# Side-chain replacements in a nanobody against a cupin domain protein

The target is an (S)-ureidoglycine aminohydrolase cupin domain-containing protein from Pseudomonadota, and the sequence used may be one domain of it. The site combines a short helix, the loops flanking it, and several strands with their adjoining loops.

Target sequence: MRYHSSQPADDSVVPIQQAAQREPSGTPPAHLLLTPAPVCRNFTDYRSVDGAFTCGTWDSTPYHRSAMFYHHYELMYLLDGSVTFIDEIGRTETFVRGDIFLVEQSAQCSWESREDVAKVYAIYRPA

Starting nanobody (VHH): QVQLVESGGGMVQPGGSLRLSCAASGFSFEVFVMAWVRRAPGKGPEWVSTISGNGVNTYYADSVKGRFTISRDNAKNTLYLQMNSLKPEDTALYYCARVVYTESDYKAVEYSYWGQGTQVTVSS

Folding the sequences together gives this model.
Amino acid sequence: MRYHSSQPADDSVVPIQQAAQREPSGTPPAHLLLTPAPVCRNFTDYRSVDGAFTCGTWDSTPYHRSAMFYHHYELMYLLDGSVTFIDEIGRTETFVRGDIFLVEQSAQCSWESREDVAKVYAIYRPA
Amino acid sequence: QVQLVESGGGMVQPGGSLRLSCAASGFSFEVFVMAWVRRAPGKGPEWVSTISGNGVNTYYADSVKGRFTISRDNAKNTLYLQMNSLKPEDTALYYCARVVYTESDYKAVEYSYWGQGTQVTVSS
Repeated sequence: MRYHSSQPADDSVVPIQQAAQREPSGTPPAHLLLTPAPVCRNFTDYRSVDGAFTCGTWDSTPYHRSAMFYHHYELMYLLDGSVTFIDEIGRTETFVRGDIFLVEQSAQCSWESREDVAKVYAIYRPA
Repeated sequence: QVQLVESGGGMVQPGGSLRLSCAASGFSFEVFVMAWVRRAPGKGPEWVSTISGNGVNTYYADSVKGRFTISRDNAKNTLYLQMNSLKPEDTALYYCARVVYTESDYKAVEYSYWGQGTQVTVSS
């Protein structure tokens, strides 16, 4: 529970407010999409002053996109739904509700979700 | 290891046609957006065309719209460029490229690998 959302963060322990109302967020551009565009939503629980670290929750309607390059590390915990990643050499991983996994910096992988998906995420963006 | 090998270039008269091919190996071809890029003598690289991983969405530079057609055969790991109504201005070294998009804003399109290129020369 935060009292000063518009102020510099002064809390040292920040809850992830999973039930917070998420707001529309960006979606992959058309040339990456292999299916119709999804509706994606996000809520950021914490952002460091330098922007290198963020965490929160995100959800999306189903979609499939071609590989893109991850300039960051992203830890994901699936709250609902499922997702399949295929990397540049065809290695395939499918994760479901309750799974926790890491996408490493420099990963090049596709994303396919065939159902609504929701996650908690933590992102580190090295300089 | 990733390899992209272009072929099908040559000399052709204005108004002629050529079909370029790019054989891809060492990666899961269908997972990636692919592009053709060309470099004319004394010029920097110029984007020509882009195709989505499943081949459904295609995009073209204004200078080639209506004349060039990009396609791919994922079963053969091959990218194609059909070039019709060729003009002297199309003379260039043509490269097949694997496209990279970054997660941060989807605007940083980069090319992670290039072939050696295939020369297209359009002259009388």

Every structure here is modelled, and every verdict on binding is a computed prediction rather than a measurement. Residues are numbered sequentially along each chain, not by an antibody scheme.

At the start, the binder's CDR1 loop meets target Ala67, Ile86, Glu88 and Ile89, while CDR2 lies by target His31 to Leu34. CDR3 pairs with the backbone of target Phe69 and reaches target Thr27 to Pro29. Each design is built on and compared with the template, meaning the best design so far.

## Design 1: Tyr101→Phe/Tyr106→Phe

With Tyr101→Phe/Tyr106→Phe applied, predicted binding is reduced. In the template's CDR3, Tyr101 hydrogen-bonds to target His31, and Tyr106 rests against target Thr27, Pro28, Pro29, Leu32 and Met68. Phenylalanine keeps each ring but drops its hydroxyl, and the variant has no reliable pose. A hydroxyl may matter, though the pair cannot show which.

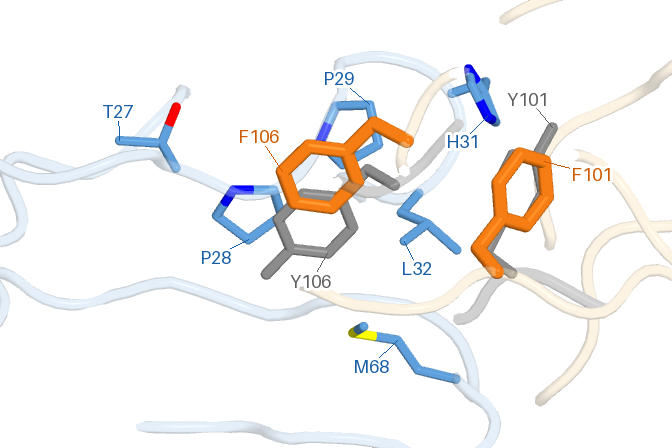
Tyr101→Phe/Tyr106→Phe, with old side chains gray, new ones orange, and target residues including Pro28, His31 and Met68 blue. The close-ups each come from a single predicted structure, whose polar contacts are dashed; only those that persist from model to model count as bonds in the text.

## Design 2: Val31→Tyr

Introducing Val31→Tyr decreases the computed affinity. In CDR1, Val31 touches target Ala67 and Ile86 and shares a backbone hydrogen bond with Ala67. Tyrosine is much larger, but its placement is too uncertain to explain the loss.

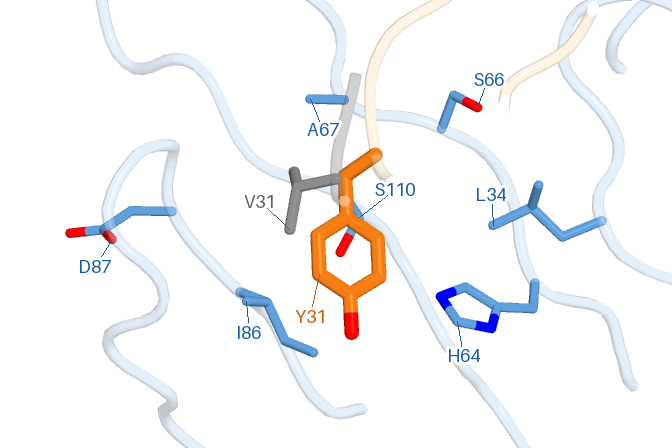
Val31→Tyr among target Leu34, His64, Ala67 and Ile86.

## Design 3: Val33→Ile

Against the template, Val33→Ile is predicted to bind worse. This CDR1 valine only grazes target His31, Leu32 and Ser66. Isoleucine adds one carbon, for which there may be no room, although no dependable pose confirms this.

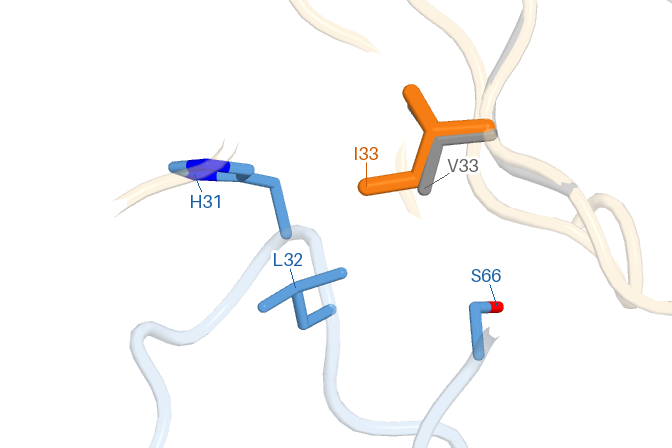
Val33→Ile laid onto the template's pose, near target His31, Leu32 and Ser66.

## Design 4: Val31→Tyr/Val100→Leu

Val31→Tyr/Val100→Leu renders the modelled binder stickier toward the target. Tyr31 keeps valine's backbone bond to target Ala67 and its contact with Ile86, while reaching target Leu34 and His64 and bonding through its backbone to Ser66. In CDR3, Val100 touches only target Phe69, whereas the longer leucine also meets Met68 and Gln108. Binder Phe32 gives up packing with target Gln108, as does binder Glu103 with target His72.

Tyr31 alone is unfavorable, so Leu100 either supplies the gain or lets the tyrosine fit. Both replacements enter the template.

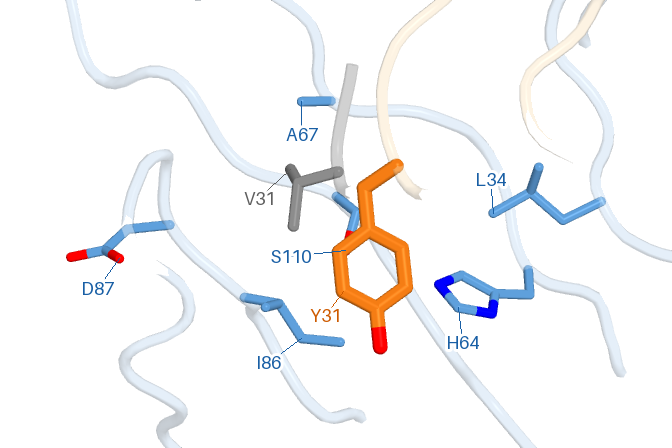
The Val31→Tyr replacement beside target Leu34, His64, Ile86 and Ser110.

## Design 5: Tyr31→Phe

Edited by Tyr31→Phe, the binder is expected to bind far less strongly. The template's ring lies against target Leu34, His64 and Ile86, yet the same ring without a hydroxyl yields no trustworthy pose. The polar tip seems to matter, although the tyrosine's hydrogen bonds run through its backbone and do not explain why.

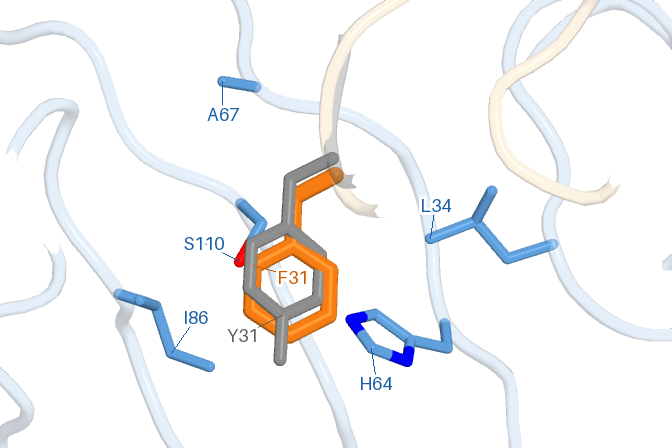
Tyr31→Phe with target Leu34, His64 and Ile86.

## Design 6: Glu103→Asn

The Glu103→Asn variant is predicted to bind far more weakly than the template. In CDR3, Glu103 leans on target Met68 and Tyr70 and pairs with the backbone of Phe69. It also sits near target Glu74, so a neutral amide might relieve repulsion. However, asparagine is shorter, and the variant cannot be placed with confidence.

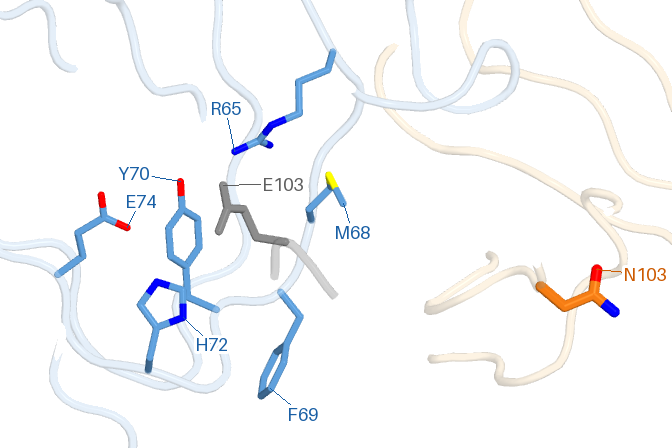
Glu103→Asn laid onto the template's pose, near target Met68, Phe69, Tyr70 and Glu74.

## Design 7: Tyr106→Gln

With Tyr106→Gln applied, predicted binding is sharply reduced. The tyrosine covers a largely nonpolar patch of target Thr27, Pro28, Pro29, Leu32 and Met68. Aromatic rings stack well on prolines, and flexible, polar glutamine probably cannot supply that flat face. No reliable pose emerges.

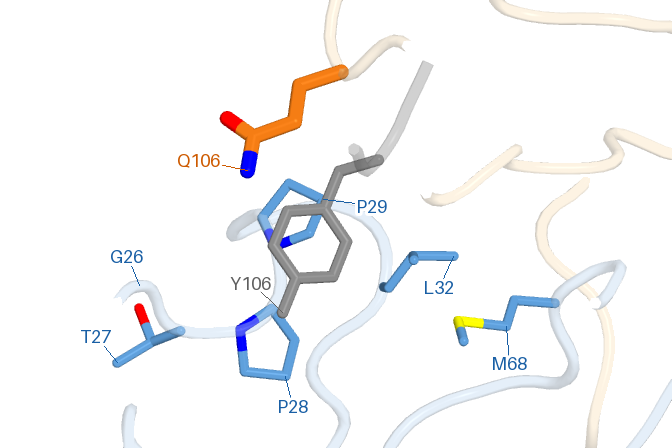
Tyr106→Gln facing target Thr27, Pro28, Pro29, Leu32 and Met68.

## Design 8: Glu103→Asp

Introducing Glu103→Asp greatly decreases the computed affinity. Aspartate keeps the charge but loses a methylene, and the pose is again uncertain. Since a short acid and a short amide both fare badly, glutamate's reach along target Met68 and Tyr70 is a plausible requirement.

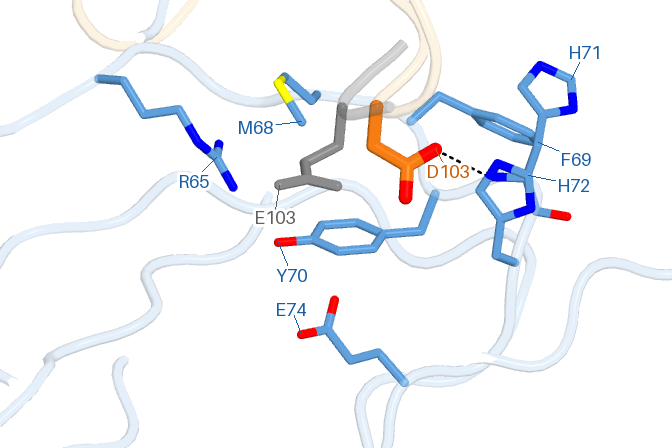
Glu103→Asp beside target Met68, Phe69, Tyr70 and Glu74.

## Design 9: Ser104→Asp

Against the template, Ser104→Asp is predicted to bind better. This CDR3 serine only brushes target His72, while aspartate lightly touches target His71, His72 and Arg125. No salt bridge appears, but a negative charge may suit this rim of histidines and arginine through longer-range attraction. Asp104 is carried forward.

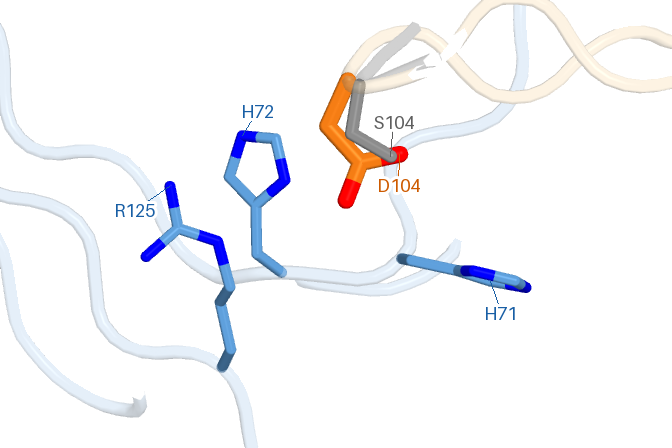
Ser104→Asp near target His71, His72 and Arg125.

## Design 10: Thr102→Ile

Thr102→Ile renders the modelled binder less sticky. In CDR3, threonine rests on target His71, and isoleucine adds Phe69. Binder Tyr101 also gains a hydrogen bond to target His31 and contact with Met68, but binder Leu100 loses target Met68 and Gln108. The cost to that neighbor may outweigh the new contacts.

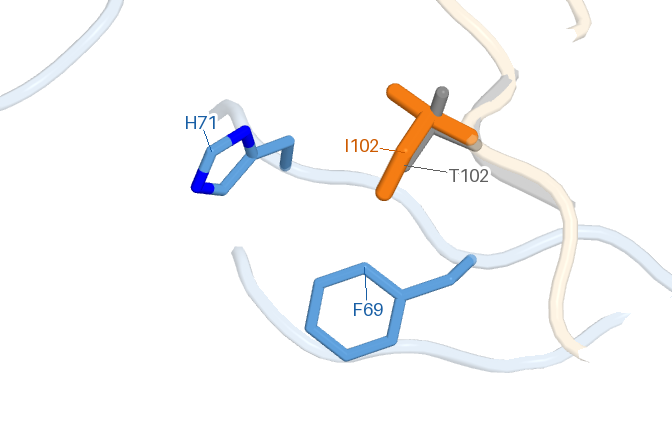
Thr102→Ile against target Phe69 and His71.

## Design 11: Tyr31→Trp

Edited by Tyr31→Trp, the binder is expected to bind less strongly. Tryptophan preserves the backbone bonds and the packing against target His64 and Ile86. It also touches target Leu34, which tyrosine no longer does in this template, so the contacts leave the decline unexplained.

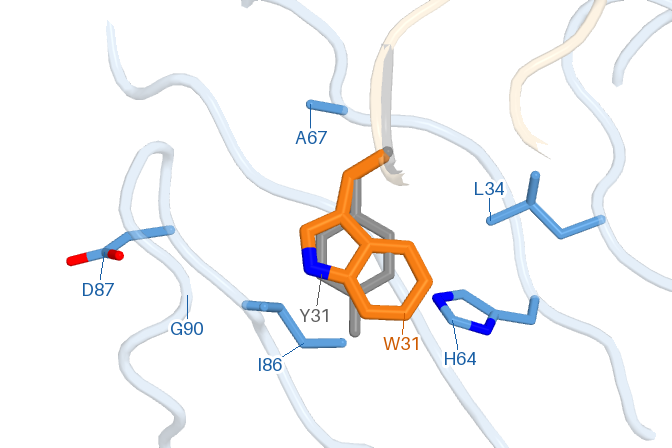
Tyr31→Trp among target Leu34, His64, Ala67 and Ile86.

## Design 12: Asn54→Met

The Asn54→Met variant is predicted to show much weaker binding than the template. In CDR2, Asn54 nestles against target Leu34 and hydrogen-bonds to its backbone. Methionine has no amide to make that bond, a likely cause of the loss, though its own position is unresolved.

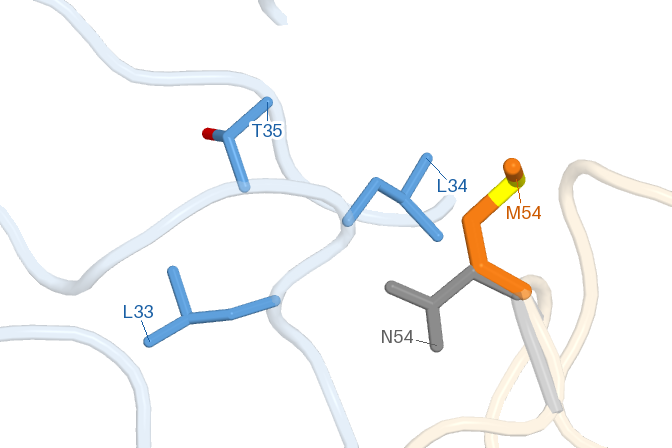
Asn54→Met laid onto the template's pose, by target Leu33, Leu34 and Thr35.

## Design 13: Glu103→Asp/Lys107→Glu

With Glu103→Asp/Lys107→Glu applied, predicted binding is greatly reduced. Asp103 still touches target Met68 and Tyr70 and adds His72, but it remains near Glu74 and loses the backbone bond to Phe69. Binder Leu100 also parts from target Met68. CDR3 position 107 makes no lasting contact with either side chain. Given design 8, the aspartate could account for the drop, while the effect of Glu107 is unknown.

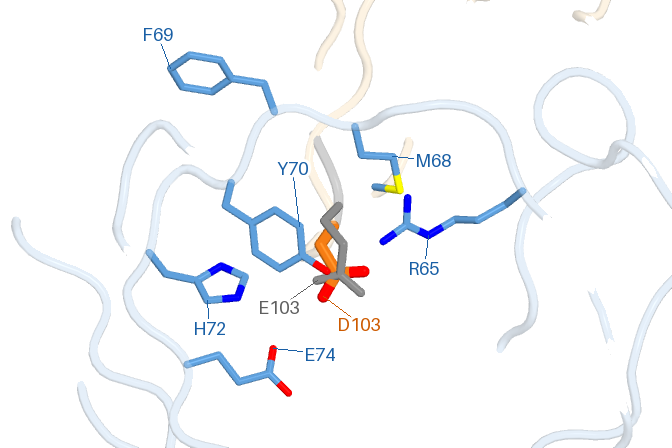
The Glu103→Asp replacement with target Met68, Phe69, Tyr70, His72 and Glu74.

## Design 14: Ser28→Ala

Introducing Ser28→Ala increases the computed affinity. This CDR1 serine hydrogen-bonds to the backbone of target Ile89 and Gly90. Alanine trades those bonds for packing against Ile89 and keeps the backbone pairing with target Glu88. A hydroxyl must shed water to bond at an interface, so a plain methyl may be the better bargain here. Ala28 joins the template.

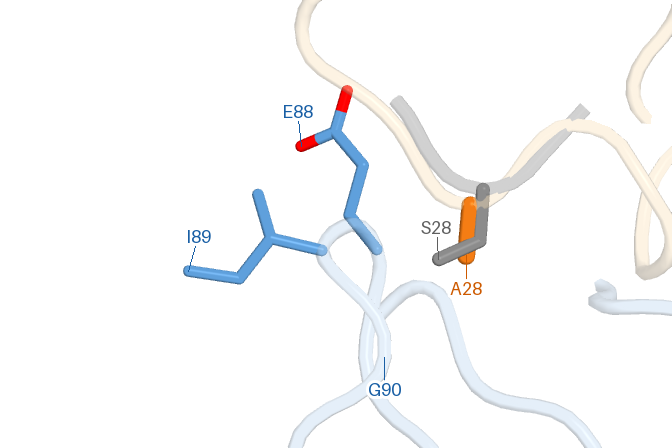
Ser28→Ala beside target Glu88, Ile89 and Gly90.

## Design 15: Tyr106→Trp

Against the template, Tyr106→Trp is predicted to bind far worse. Tryptophan retains target Pro28, Pro29, Leu32 and Met68 but loses Thr27. That is a small change for so large a drop, suggesting that the patch favors tyrosine's particular shape or hydroxyl over aromatic bulk.

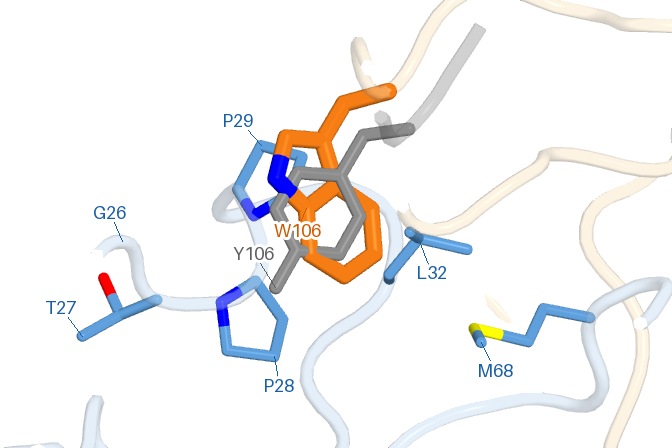
Tyr106→Trp facing target Thr27, Pro28, Pro29, Leu32 and Met68.

## Design 16: Val33→Thr

Val33→Thr renders the modelled binder far less sticky. Where valine hardly meets the target, threonine presses on target His31 and hydrogen-bonds to its side chain and backbone. Elsewhere, binder Tyr31 loses target Ser110, binder Leu100 loses target Gln108, and binder Glu103 loses its backbone bond to target Phe69. The new bonds may pull the binder out of its seat.

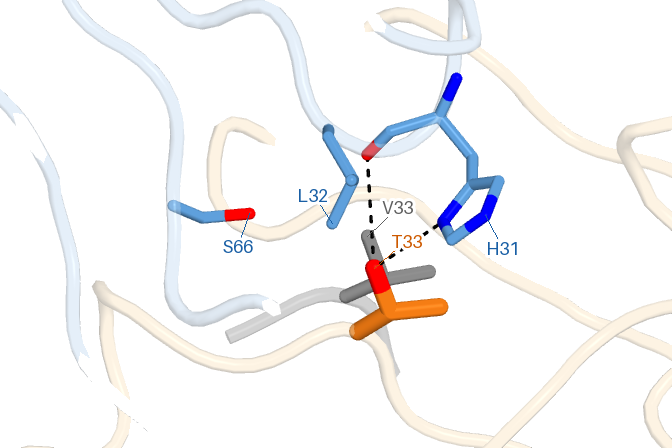
Val33→Thr near target His31, Leu32 and Ser66.

## Design 17: Tyr59→His

Edited by Tyr59→His, the binder is expected to bind about as strongly. In CDR2, tyrosine lies against target His31, which the smaller histidine only skims. Binder Asn57 picks up contact with that residue, perhaps compensating. The template keeps Tyr59.

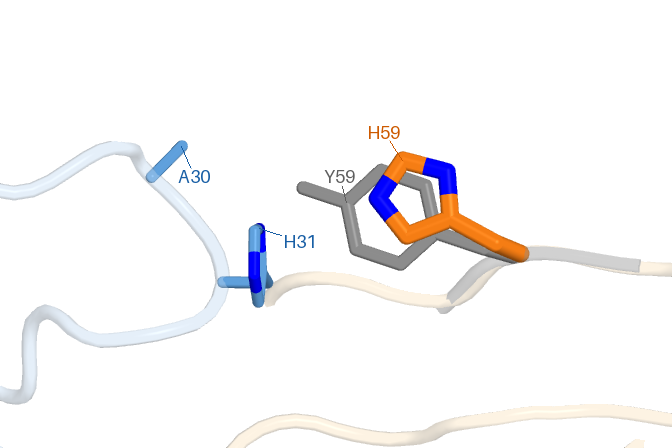
Tyr59→His beside target Ala30 and His31.

## Design 18: Tyr101→Leu

The Tyr101→Leu variant is predicted to show far weaker binding than the template. Leucine keeps the contact with target His31 and the backbone bond to Phe69 but misses Leu32. Binder Tyr106 also loses target Thr27 and Leu32, suggesting that the two tyrosines pack as a unit.

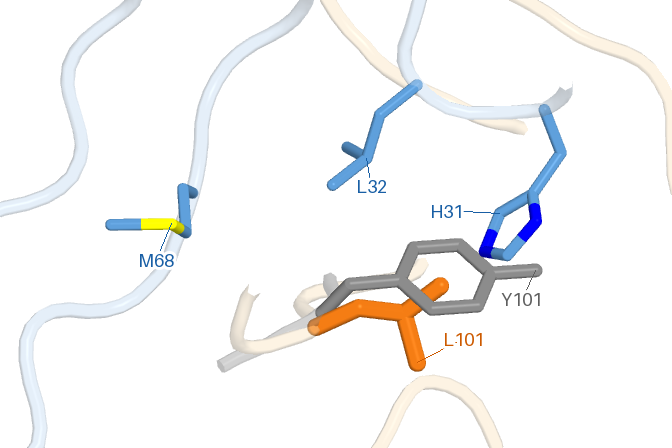
Tyr101→Leu with target His31, Leu32 and Met68.

## The best design: Ser28→Ala/Val31→Tyr/Val100→Leu/Ser104→Asp

Design 14 ranks best overall, with a confidently modelled interface and far better predicted binding than the start.

Final sequence: QVQLVESGGGMVQPGGSLRLSCAASGFAFEYFVMAWVRRAPGKGPEWVSTISGNGVNTYYADSVKGRFTISRDNAKNTLYLQMNSLKPEDTALYYCARVLYTEDDYKAVEYSYWGQGTQVTVSS

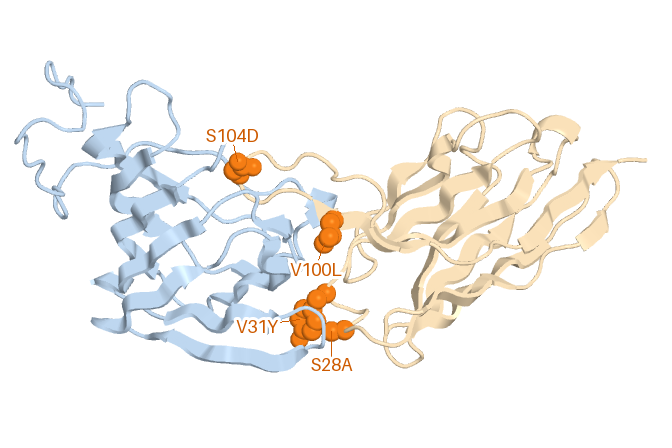
The final complex, with the target pale blue, the binder pale orange, and side chains that differ from the start as orange spheres.

## What this target wants from a binder

The predictions favor a binder that pairs its backbone with target Ala67, Phe69 and Glu88, with binder Arg98 forming a salt bridge to Glu88. CDR3 carries much of the interface. It does best with tyrosines at 101 and 106 against the target's helix and prolines, threonine at 102, full-length glutamate at 103 despite the nearby like charge, and aspartate at 104 toward target Arg125.

In CDR1, the predictions favor a small nonpolar alanine at 28, valine at 33, and tyrosine at 31 provided that leucine occupies CDR3 position 100. In CDR2, they favor the amide of Asn54, while position 59 accepts tyrosine or histidine.

They disfavor shortening binder residue 103, exchanging the tyrosines at 31, 101 and 106 for the alternatives tried, or making position 33 larger or polar. Added contacts, as with Ile102 or Thr33, can come at the expense of others, so each replacement is best judged across the whole modelled interface.